# Substitutions in a minibinder against a PD-(D/E)XK endonuclease-like protein

Target, a PD-(D/E)XK endonuclease-like domain-containing protein: MSIRHNCESSGCYIKKQTPDWGFLDNSFSGKIKISDMDGMVEANGHLLILEWKREGVAISDGQRIMFEKITTNSRITVYVIFGDPEYSIPKHIKIYKDGVIVNDKECAAENLKNYCTYWEKSVRELITDN

Starting design, a 75-residue minibinder: SEEMERAVRRVEEIARSGTPMSRAAPSALRRYRRTRASESESPEMAELREQASNALRNLVERSEEDDEEERRRRQ

A model of the two together, with the target as the first chain:
Amino acid sequence: MSIRHNCESSGCYIKKQTPDWGFLDNSFSGKIKISDMDGMVEANGHLLILEWKREGVAISDGQRIMFEKITTNSRITVYVIFGDPEYSIPKHIKIYKDGVIVNDKECAAENLKNYCTYWEKSVRELITDN
Amino acid sequence: SEEMERAVRRVEEIARSGTPMSRAAPSALRRYRRTRASESESPEMAELREQASNALRNLVERSEEDDEEERRRRQ
Repeated sequence: MSIRHNCESSGCYIKKQTPDWGFLDNSFSGKIKISDMDGMVEANGHLLILEWKREGVAISDGQRIMFEKITTNSRITVYVIFGDPEYSIPKHIKIYKDGVIVNDKECAAENLKNYCTYWEKSVRELITDN
Repeated sequence: SEEMERAVRRVEEIARSGTPMSRAAPSALRRYRRTRASESESPEMAELREQASNALRNLVERSEEDDEEERRRRQ
């Protein structure tokens, strides 16, 4: 159990789990900034990045470019989960792999659980090196 | 299917093209071929087949959008 269930608000939970990196905003050129990551999982040297978005929030151009680049010729897969992150209710998923979206469909909690299991099985048993 | 056979040929051309999309093409082709070669009927293999097919379709779509943009810039 890694979440502080004693906080009275979700904002409190976020602040206690994530450092404020604002002091490094000017350390990178251009518009590069440190991003928070909603979740990540490693298995067999592969990385699954999990990103929540509320329904109706589009993937920004900057995020899209980043997701395309980090999944090209790499061991990185990105799940972008649209729904209600405060109650853990997914509604839709976009999956980035090989530099493109490979899934874009409705996704309930049971589907998301299955996708995570399938991802782990694939990187341990079914996929050759990227 | 005929659609996917055409997609495979197109992505093979993309892989040889030297365009930015060429970097994504080899792994997408490898995954597609591997998932096609499997006889497994498991749900995880079904999902991997769907993802692999979609990767090829979307690489072709992105390549076609790039060609259209390039044609416009030549006007």

The binder's third helix lay across a helical patch of the target (Tyr115, Tyr118, Lys121, Ser122 and Leu126) and along the strand running from Val100 to Lys105. Its second helix met the target's Lys97 and the loop residue Asp98.

All structures and binding outcomes here came from computational prediction, and none was measured experimentally. Every substitution was made in the binder, and each mutant was compared with the template, the best design up to that point.

## Mutant 1

Isoleucine went in place of Leu59, a third-helix residue that rested on the target's Val100. Predicted affinity rose. Ile59 kept that contact, while the binder's Pro43 drew away from the target's Tyr118. The β-branched side chain may have fitted the valine better, though the contacts showed no clear cause. This mutant became the template.

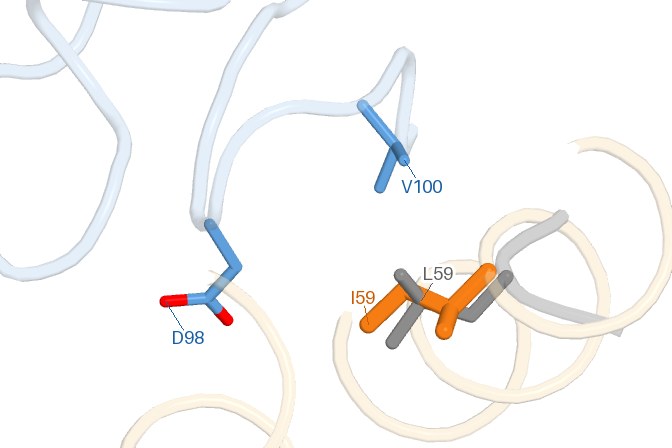
Isoleucine in place of Leu59 near Asp98 and Val100, with the old side chain gray, the new one orange and target residues blue. Throughout, dashed lines are the polar contacts of just the one model drawn; the discussion ignores those that don't recur across predictions.

## Mutant 2

This mutant carried glutamine in place of Ala24, threonine in place of Glu44, alanine in place of Leu48 and valine in place of Ala55. Glu44 had lain against the target's Tyr118 and formed a salt bridge with Lys121, Leu48 had covered the target's Ser122 and Leu126, and both alanines had only grazed the surface.

Predicted affinity fell sharply, and the binder could not be placed reliably. Losing an ion pair and a nonpolar contact together was a plausible cause, but the substitutions could not be separated.

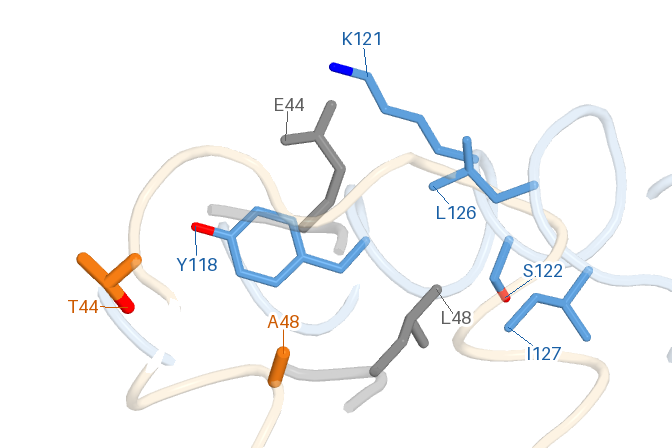
Thr44 and Ala48, overlaid on the template's pose, near the target's Tyr118, Lys121, Ser122 and Leu126.

## Mutant 3

Glycine was put in place of Ala28, aspartate in place of Glu44, valine in place of Gln51 and tyrosine in place of Asn54. On the target, Ala28 had touched Asp98, Glu44 had paired with Lys121, Gln51 had met Val102 and Asn103, and Asn54 had hydrogen-bonded to the Val102 backbone.

The set was computed to be highly unfavorable, leaving no dependable pose. Disturbed strand contacts, a shorter acid or a helix loosened by glycine could each have contributed.

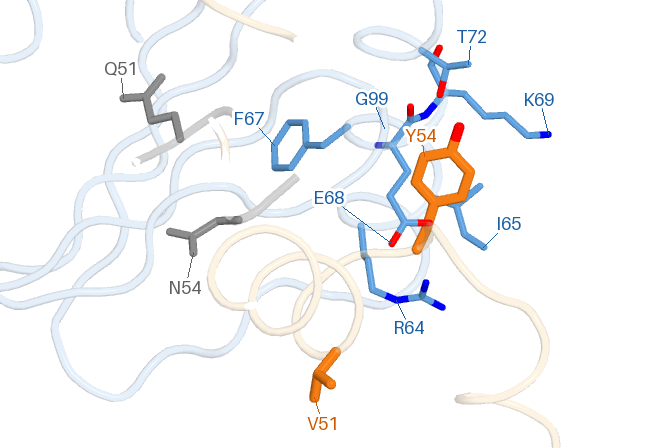
Val51 and Tyr54, overlaid on the template's pose, with target residues including Arg64, Glu68, Lys69 and Thr72.

## Mutant 4

The substitutions were leucine in place of Ala24, tyrosine in place of Arg31, and aspartate in place of both Glu44 and Leu48. Ala24 had skimmed the target's Thr72 and Asp98. Arg31 had formed a salt bridge with the target's Asp98 and leaned on Lys97 and Ile127, while Glu44 and Leu48 had held the helical patch.

Predicted affinity fell steeply, with no trustworthy complex. A charge pressed against the target's Leu126 would probably be costly, although it was only one of several suspects.

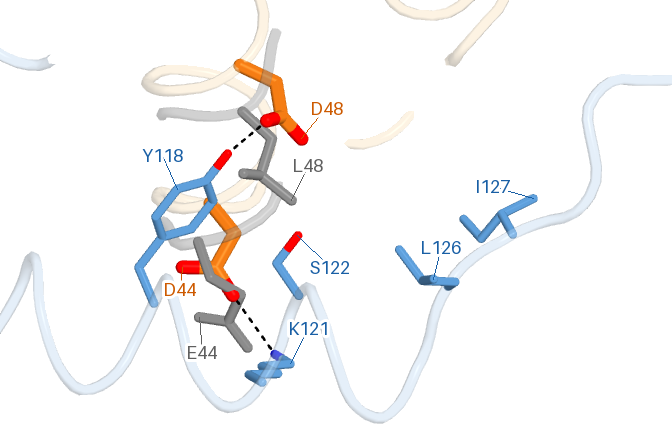
Aspartates at positions 44 and 48 beside the target's Tyr118, Lys121, Ser122 and Leu126.

## Mutant 5

Glutamine was tried in place of Arg36, a second-helix residue with no lasting target contact. The substitution was computed to be strongly unfavorable, and the pose became uncertain. The contacts did not explain this.

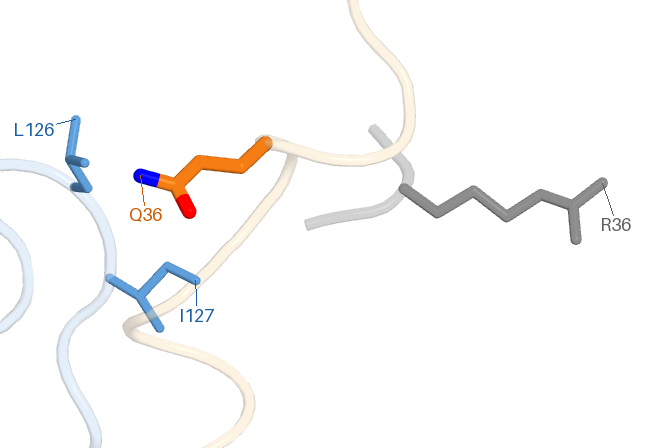
Glutamine in place of Arg36, overlaid on the template's pose, with the target's Leu126 and Ile127.

## Mutant 6

Glutamate went in place of Asp67, late in the third helix and clear of the target. Predicted affinity fell a long way, and no reliable binding mode remained. Nothing at the interface accounted for so large a response to one added methylene, which suggested that the template's modelled pose was fragile.

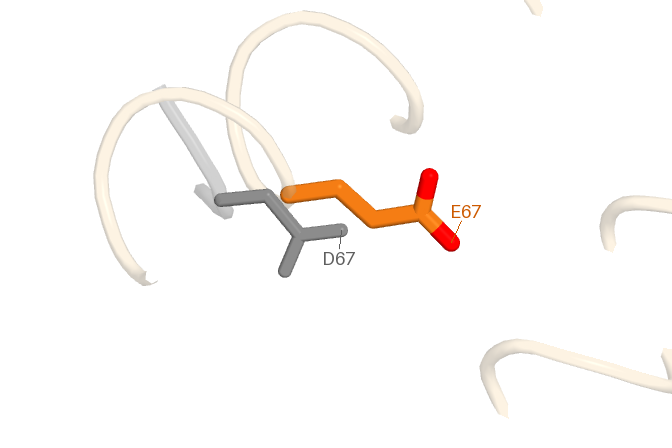
Glutamate in place of Asp67, overlaid on the template's pose, with no target residue near enough to draw.

## Mutant 7

Methionine was introduced in place of Glu44, which lay against the target's Tyr118 and paired with Lys121. The result was a large fall in predicted affinity and an unresolved pose. Methionine has comparable reach but no charge, so the missing carboxylate was the likely cause.

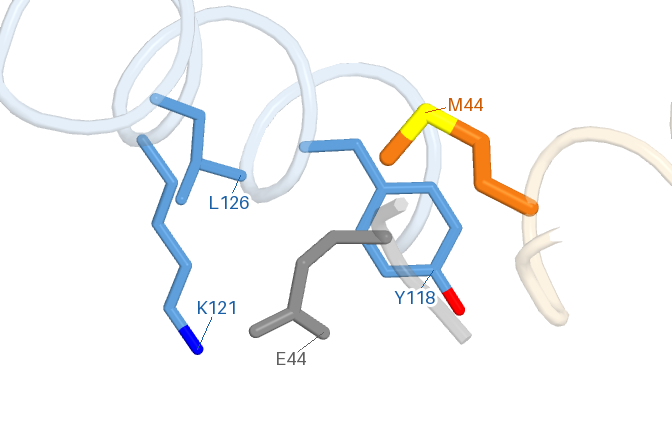
Methionine in place of Glu44, overlaid on the template's pose, near the target's Tyr118, Lys121 and Leu126.

## Mutant 8

This mutant combined methionine in place of Arg30, glutamate in place of Pro43, leucine in place of Ala55 and tyrosine in place of Arg62. Arg30 had brushed the target's Asp129, Pro43 its Tyr118, and Ala55 its Asp98, Val100 and Val102. Arg62 had sat near the target's like-charged Arg64.

The combination was computed to be very unfavorable and gave no credible complex. Leucine may have crowded the strand, but no substitution could be singled out.

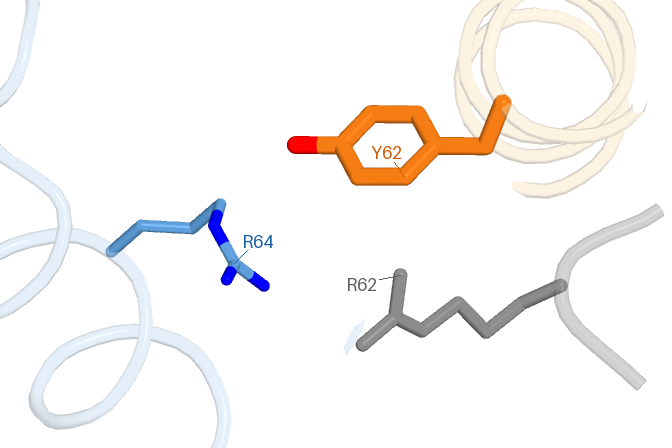
Tyrosine in place of Arg62, overlaid on the template's pose, next to the target's Arg64.

## Mutant 9

Methionine went in place of Arg31, which paired with the target's Asp98 and touched both Ile127 and the similarly charged Lys97. Predicted affinity fell.

Met31 retained only the Ile127 contact. The binder's Arg34 gained a hydrogen bond to the target's Leu126 backbone and Pro43 returned to Tyr118, but Ala28 and Ile59 lost their hold on the target's Asp98 and Val100, respectively. The salt bridge was apparently worth more than relief from repulsion by the lysine.

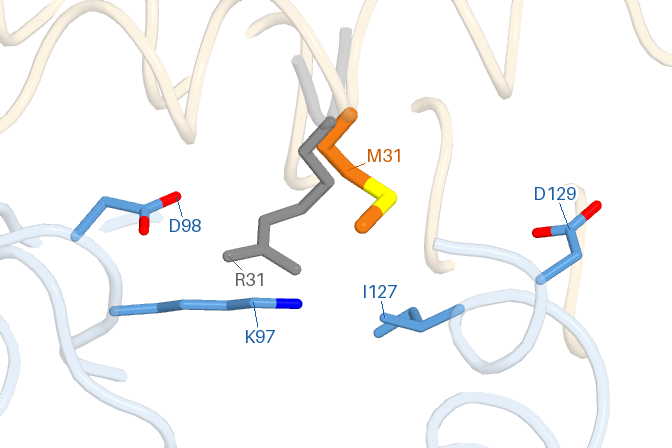
Methionine in place of Arg31 among the target's Lys97, Asp98, Ile127 and Asp129.

## Mutant 10

Histidine was put in place of both Arg34 and Leu48, valine in place of Asn54 and tryptophan in place of Ala55. Arg34 had lightly touched the target's Thr128 and Asp129, Leu48 had covered its Ser122 and Leu126, Asn54 had bonded to its Val102 backbone, and Ala55 had just reached the same strand.

Predicted affinity fell heavily, and the binder found no settled position. Valine's side chain cannot hydrogen-bond and tryptophan may have been too bulky, though neither was tested alone.

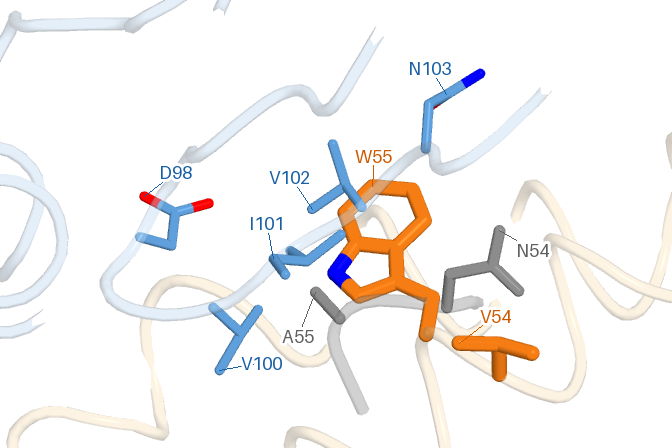
Val54 and Trp55 beside the target's Asp98 and Val100 to Asn103.

## Mutant 11

Leucine was tried in place of Glu44, the partner of the target's Tyr118 and Lys121. It was computed to be markedly unfavorable, with no convincing pose. As with methionine, a nonpolar side chain seemed unable to make up for the charge pairing.

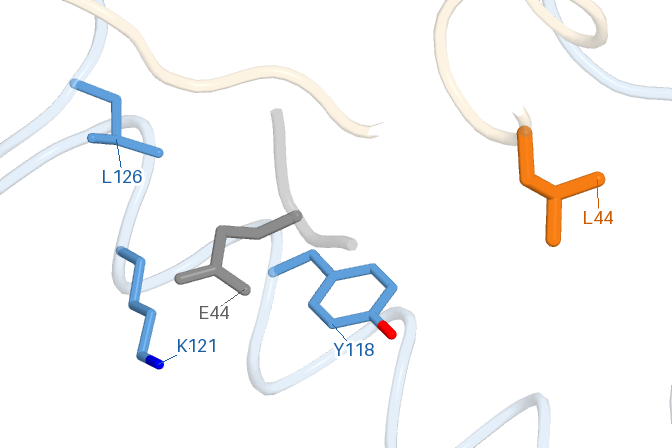
Leucine in place of Glu44, overlaid on the template's pose, by the target's Tyr118, Lys121 and Leu126.

## Mutant 12

Histidine went in place of Arg30, which made only glancing contact with the target's Asp129. Predicted affinity fell greatly, and the placement became unreliable. Weaker attraction to the aspartate was possible, but so faint a contact hardly explained the size of the loss.

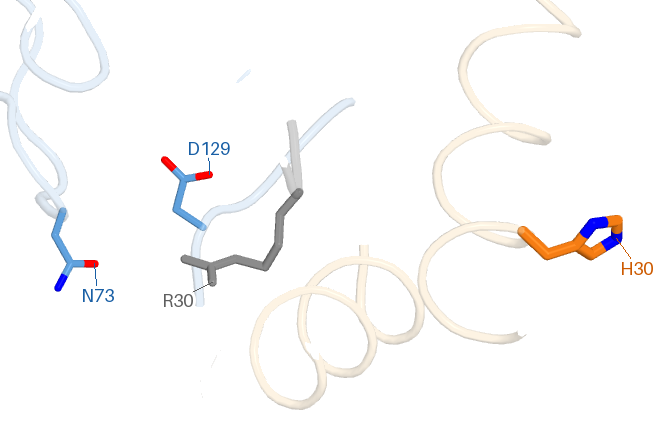
Histidine in place of Arg30, overlaid on the template's pose, near the target's Asn73 and Asp129.

## Mutant 13

Aspartate was introduced in place of Asn54, which lay against the target's Val102 and hydrogen-bonded to its backbone. The substitution was computed to be severely unfavorable and left the pose in doubt. The two side chains are nearly the same shape, so the lost hydrogen-bond donor or the added charge was probably responsible.

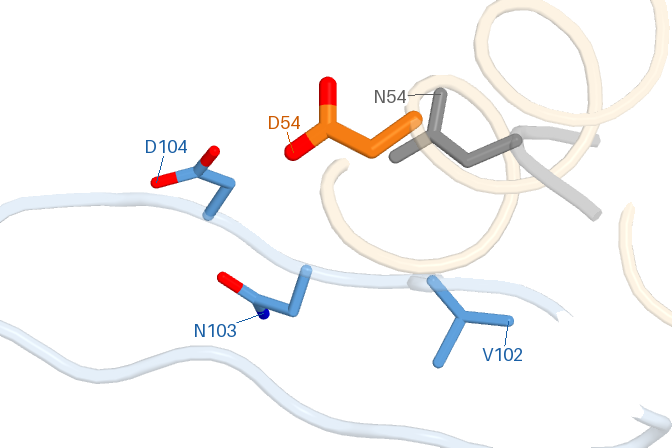
Aspartate in place of Asn54 beside the target's Val102, Asn103 and Asp104.

## Mutant 14

This mutant had glutamate in place of Arg31, aspartate in place of Arg34, tyrosine in place of Glu44 and valine in place of Glu47. The arginines had faced the target's Asp98 and Asp129, respectively, and Glu44 its Lys121. Glu47 had hydrogen-bonded to the target's Asn103 and rested on Tyr115 and Tyr118.

Predicted affinity fell drastically, and no pose could be trusted. Acids facing acidic loops probably caused repulsion, and removing Glu44 had already been costly by itself.

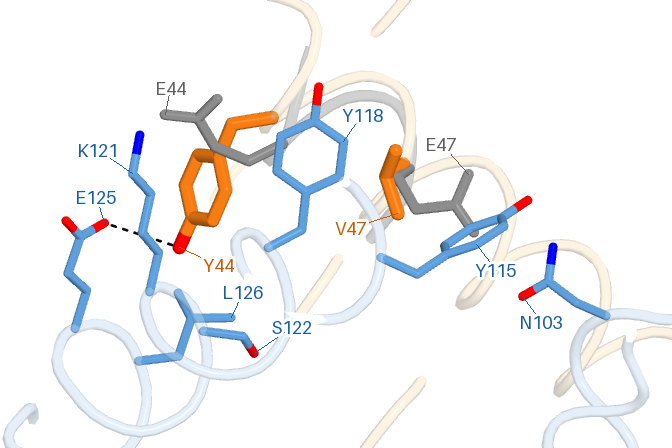
Tyr44 and Val47 near the target's Asn103, Tyr115, Tyr118 and Lys121.

## Mutant 15

The substitutions were isoleucine in place of Ala7, glycine in place of Thr19, tyrosine in place of Glu47 and arginine in place of Glu61. Only Glu47 had steadily touched the target, at Asn103, Tyr115 and Tyr118. Ala7 lay in the first helix, Thr19 in a loop and Glu61 in the third helix.

Predicted affinity rose. Tyr47 stayed against the target's Tyr115 and Tyr118 and now hydrogen-bonded to Tyr79 instead of Asn103. The binder's Arg30 gained a salt bridge with the target's Asp129, Arg34 settled on Ile127, and Pro43 regained Tyr118.

A ring with a hydroxyl plausibly suited this tyrosine cluster. The other new residues stayed off the target but could have acted through the fold, so the gain belonged to the set. All four were carried into the new template.

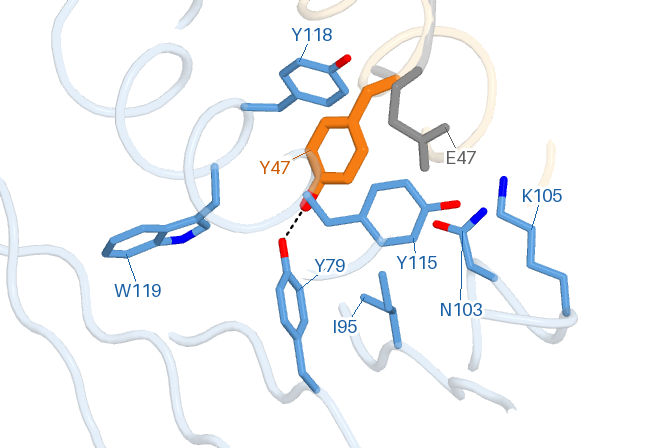
Tyrosine in place of Glu47 among the target's Tyr79, Asn103, Tyr115 and Tyr118.

## Mutant 16

Alanine went in place of Arg31, still paired with the target's Asp98 and close to Lys97. This was computed to be unfavorable. Ala31 made no lasting contact, the salt bridges from the binder's Arg30 and Glu44 disappeared, and Glu44 moved near the target's like-charged Glu125. Together with the methionine result, this suggested that Arg31 helped position the binder.

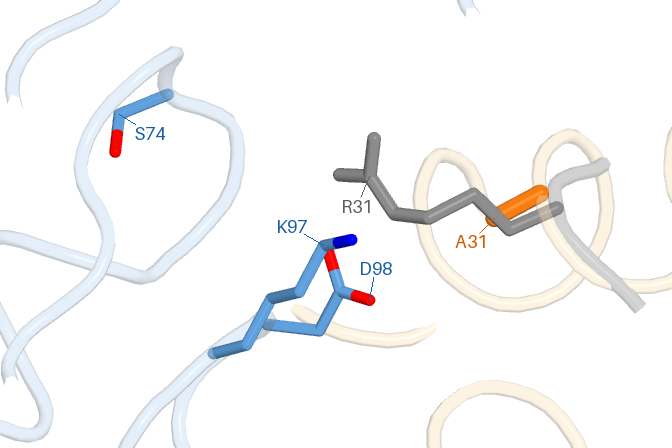
Alanine in place of Arg31 near the target's Ser74, Lys97 and Asp98.

## Mutant 17

Isoleucine was put in place of Tyr47, which bonded to the target's Tyr79 and lay against Tyr115 and Tyr118. Predicted affinity fell.

Ile47 preserved the packing but could not make the hydrogen bond. The binder's Gln51 gained contact with the target's Asn103, while Glu50 lost its bond to that residue and Arg30 its bridge to Asp129. Nonpolar bulk alone appeared insufficient here.

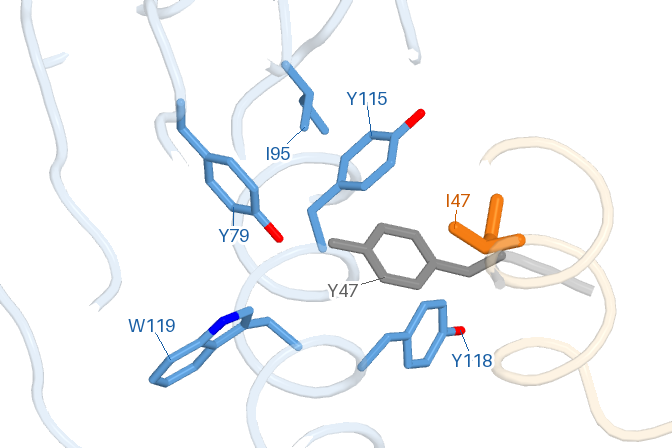
Isoleucine in place of Tyr47 facing the target's Tyr79, Tyr115 and Tyr118.

## Mutant 18

Arginine was tried in place of Tyr47, in the same cluster of target tyrosines. The substitution was computed to be strongly unfavorable.

Arg47 still lay on the target's Tyr115 and Tyr118 but made no bond to Tyr79. The binder's Arg30, Glu50 and Ile59 also lost their links to the target's Asp129, Asn103 and Val100, respectively. A positive charge in this aromatic pocket, not far from the target's Lys105, may explain why the fall exceeded isoleucine's.

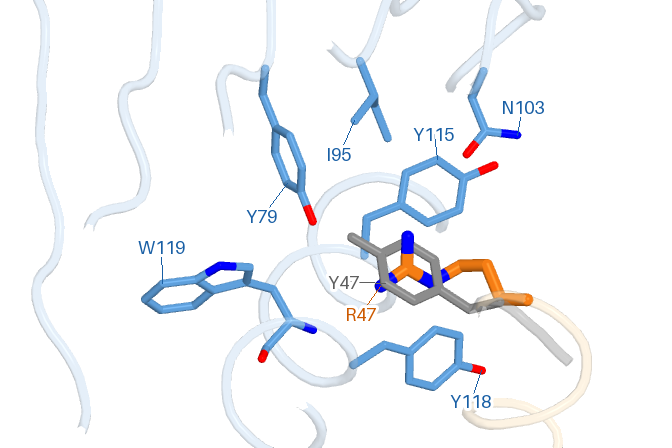
Arginine in place of Tyr47 beside the target's Tyr79, Asn103, Tyr115 and Tyr118.

## The final design and the target's preferences

Mutant 15 was the best design overall: SEEMERIVRRVEEIARSGGPMSRAAPSALRRYRRTRASESESPEMAYLREQASNALRNIVRRSEEDDEEERRRRQ

It differed from the start at Ile7, Gly19, Tyr47, Ile59 and Arg61. Its predicted affinity was far higher, and its interface was modelled with confidence.

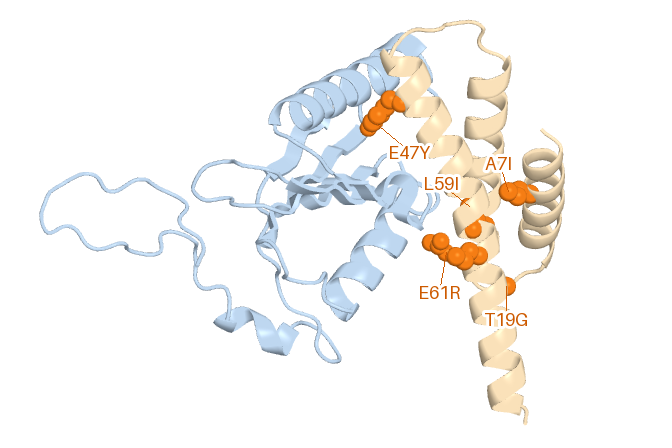
The final complex, with the target pale blue, the binder pale orange and side chains that differ from the start as orange spheres.

At the helical patch, the predictions favored tyrosine at binder position 47, lying on the target's Tyr115 and Tyr118 and bonding to Tyr79, and glutamate at 44, opposite Lys121. The binder's Leu48 covered the target's Ser122, Leu126 and Ile127, but was never varied alone. Along the strand, they favored a neutral amide at 54 for the target's Val102 backbone and isoleucine at 59 against Val100. The target's acidic loops were best met by arginines, with position 31 facing Asp98 and, on weaker evidence, 30 and 34 facing Asp129.

The predictions argued against nonpolar residues at binder positions 31 and 44, an acid at 54, histidine at 30, and isoleucine or especially arginine at 47. Larger residues at 55 appeared only in unfavorable combinations. Because even substitutions outside the interface upset the earlier template, abrupt losses of pose were weaker evidence about local chemistry than the comparisons at 31 and 47, where the complex persisted.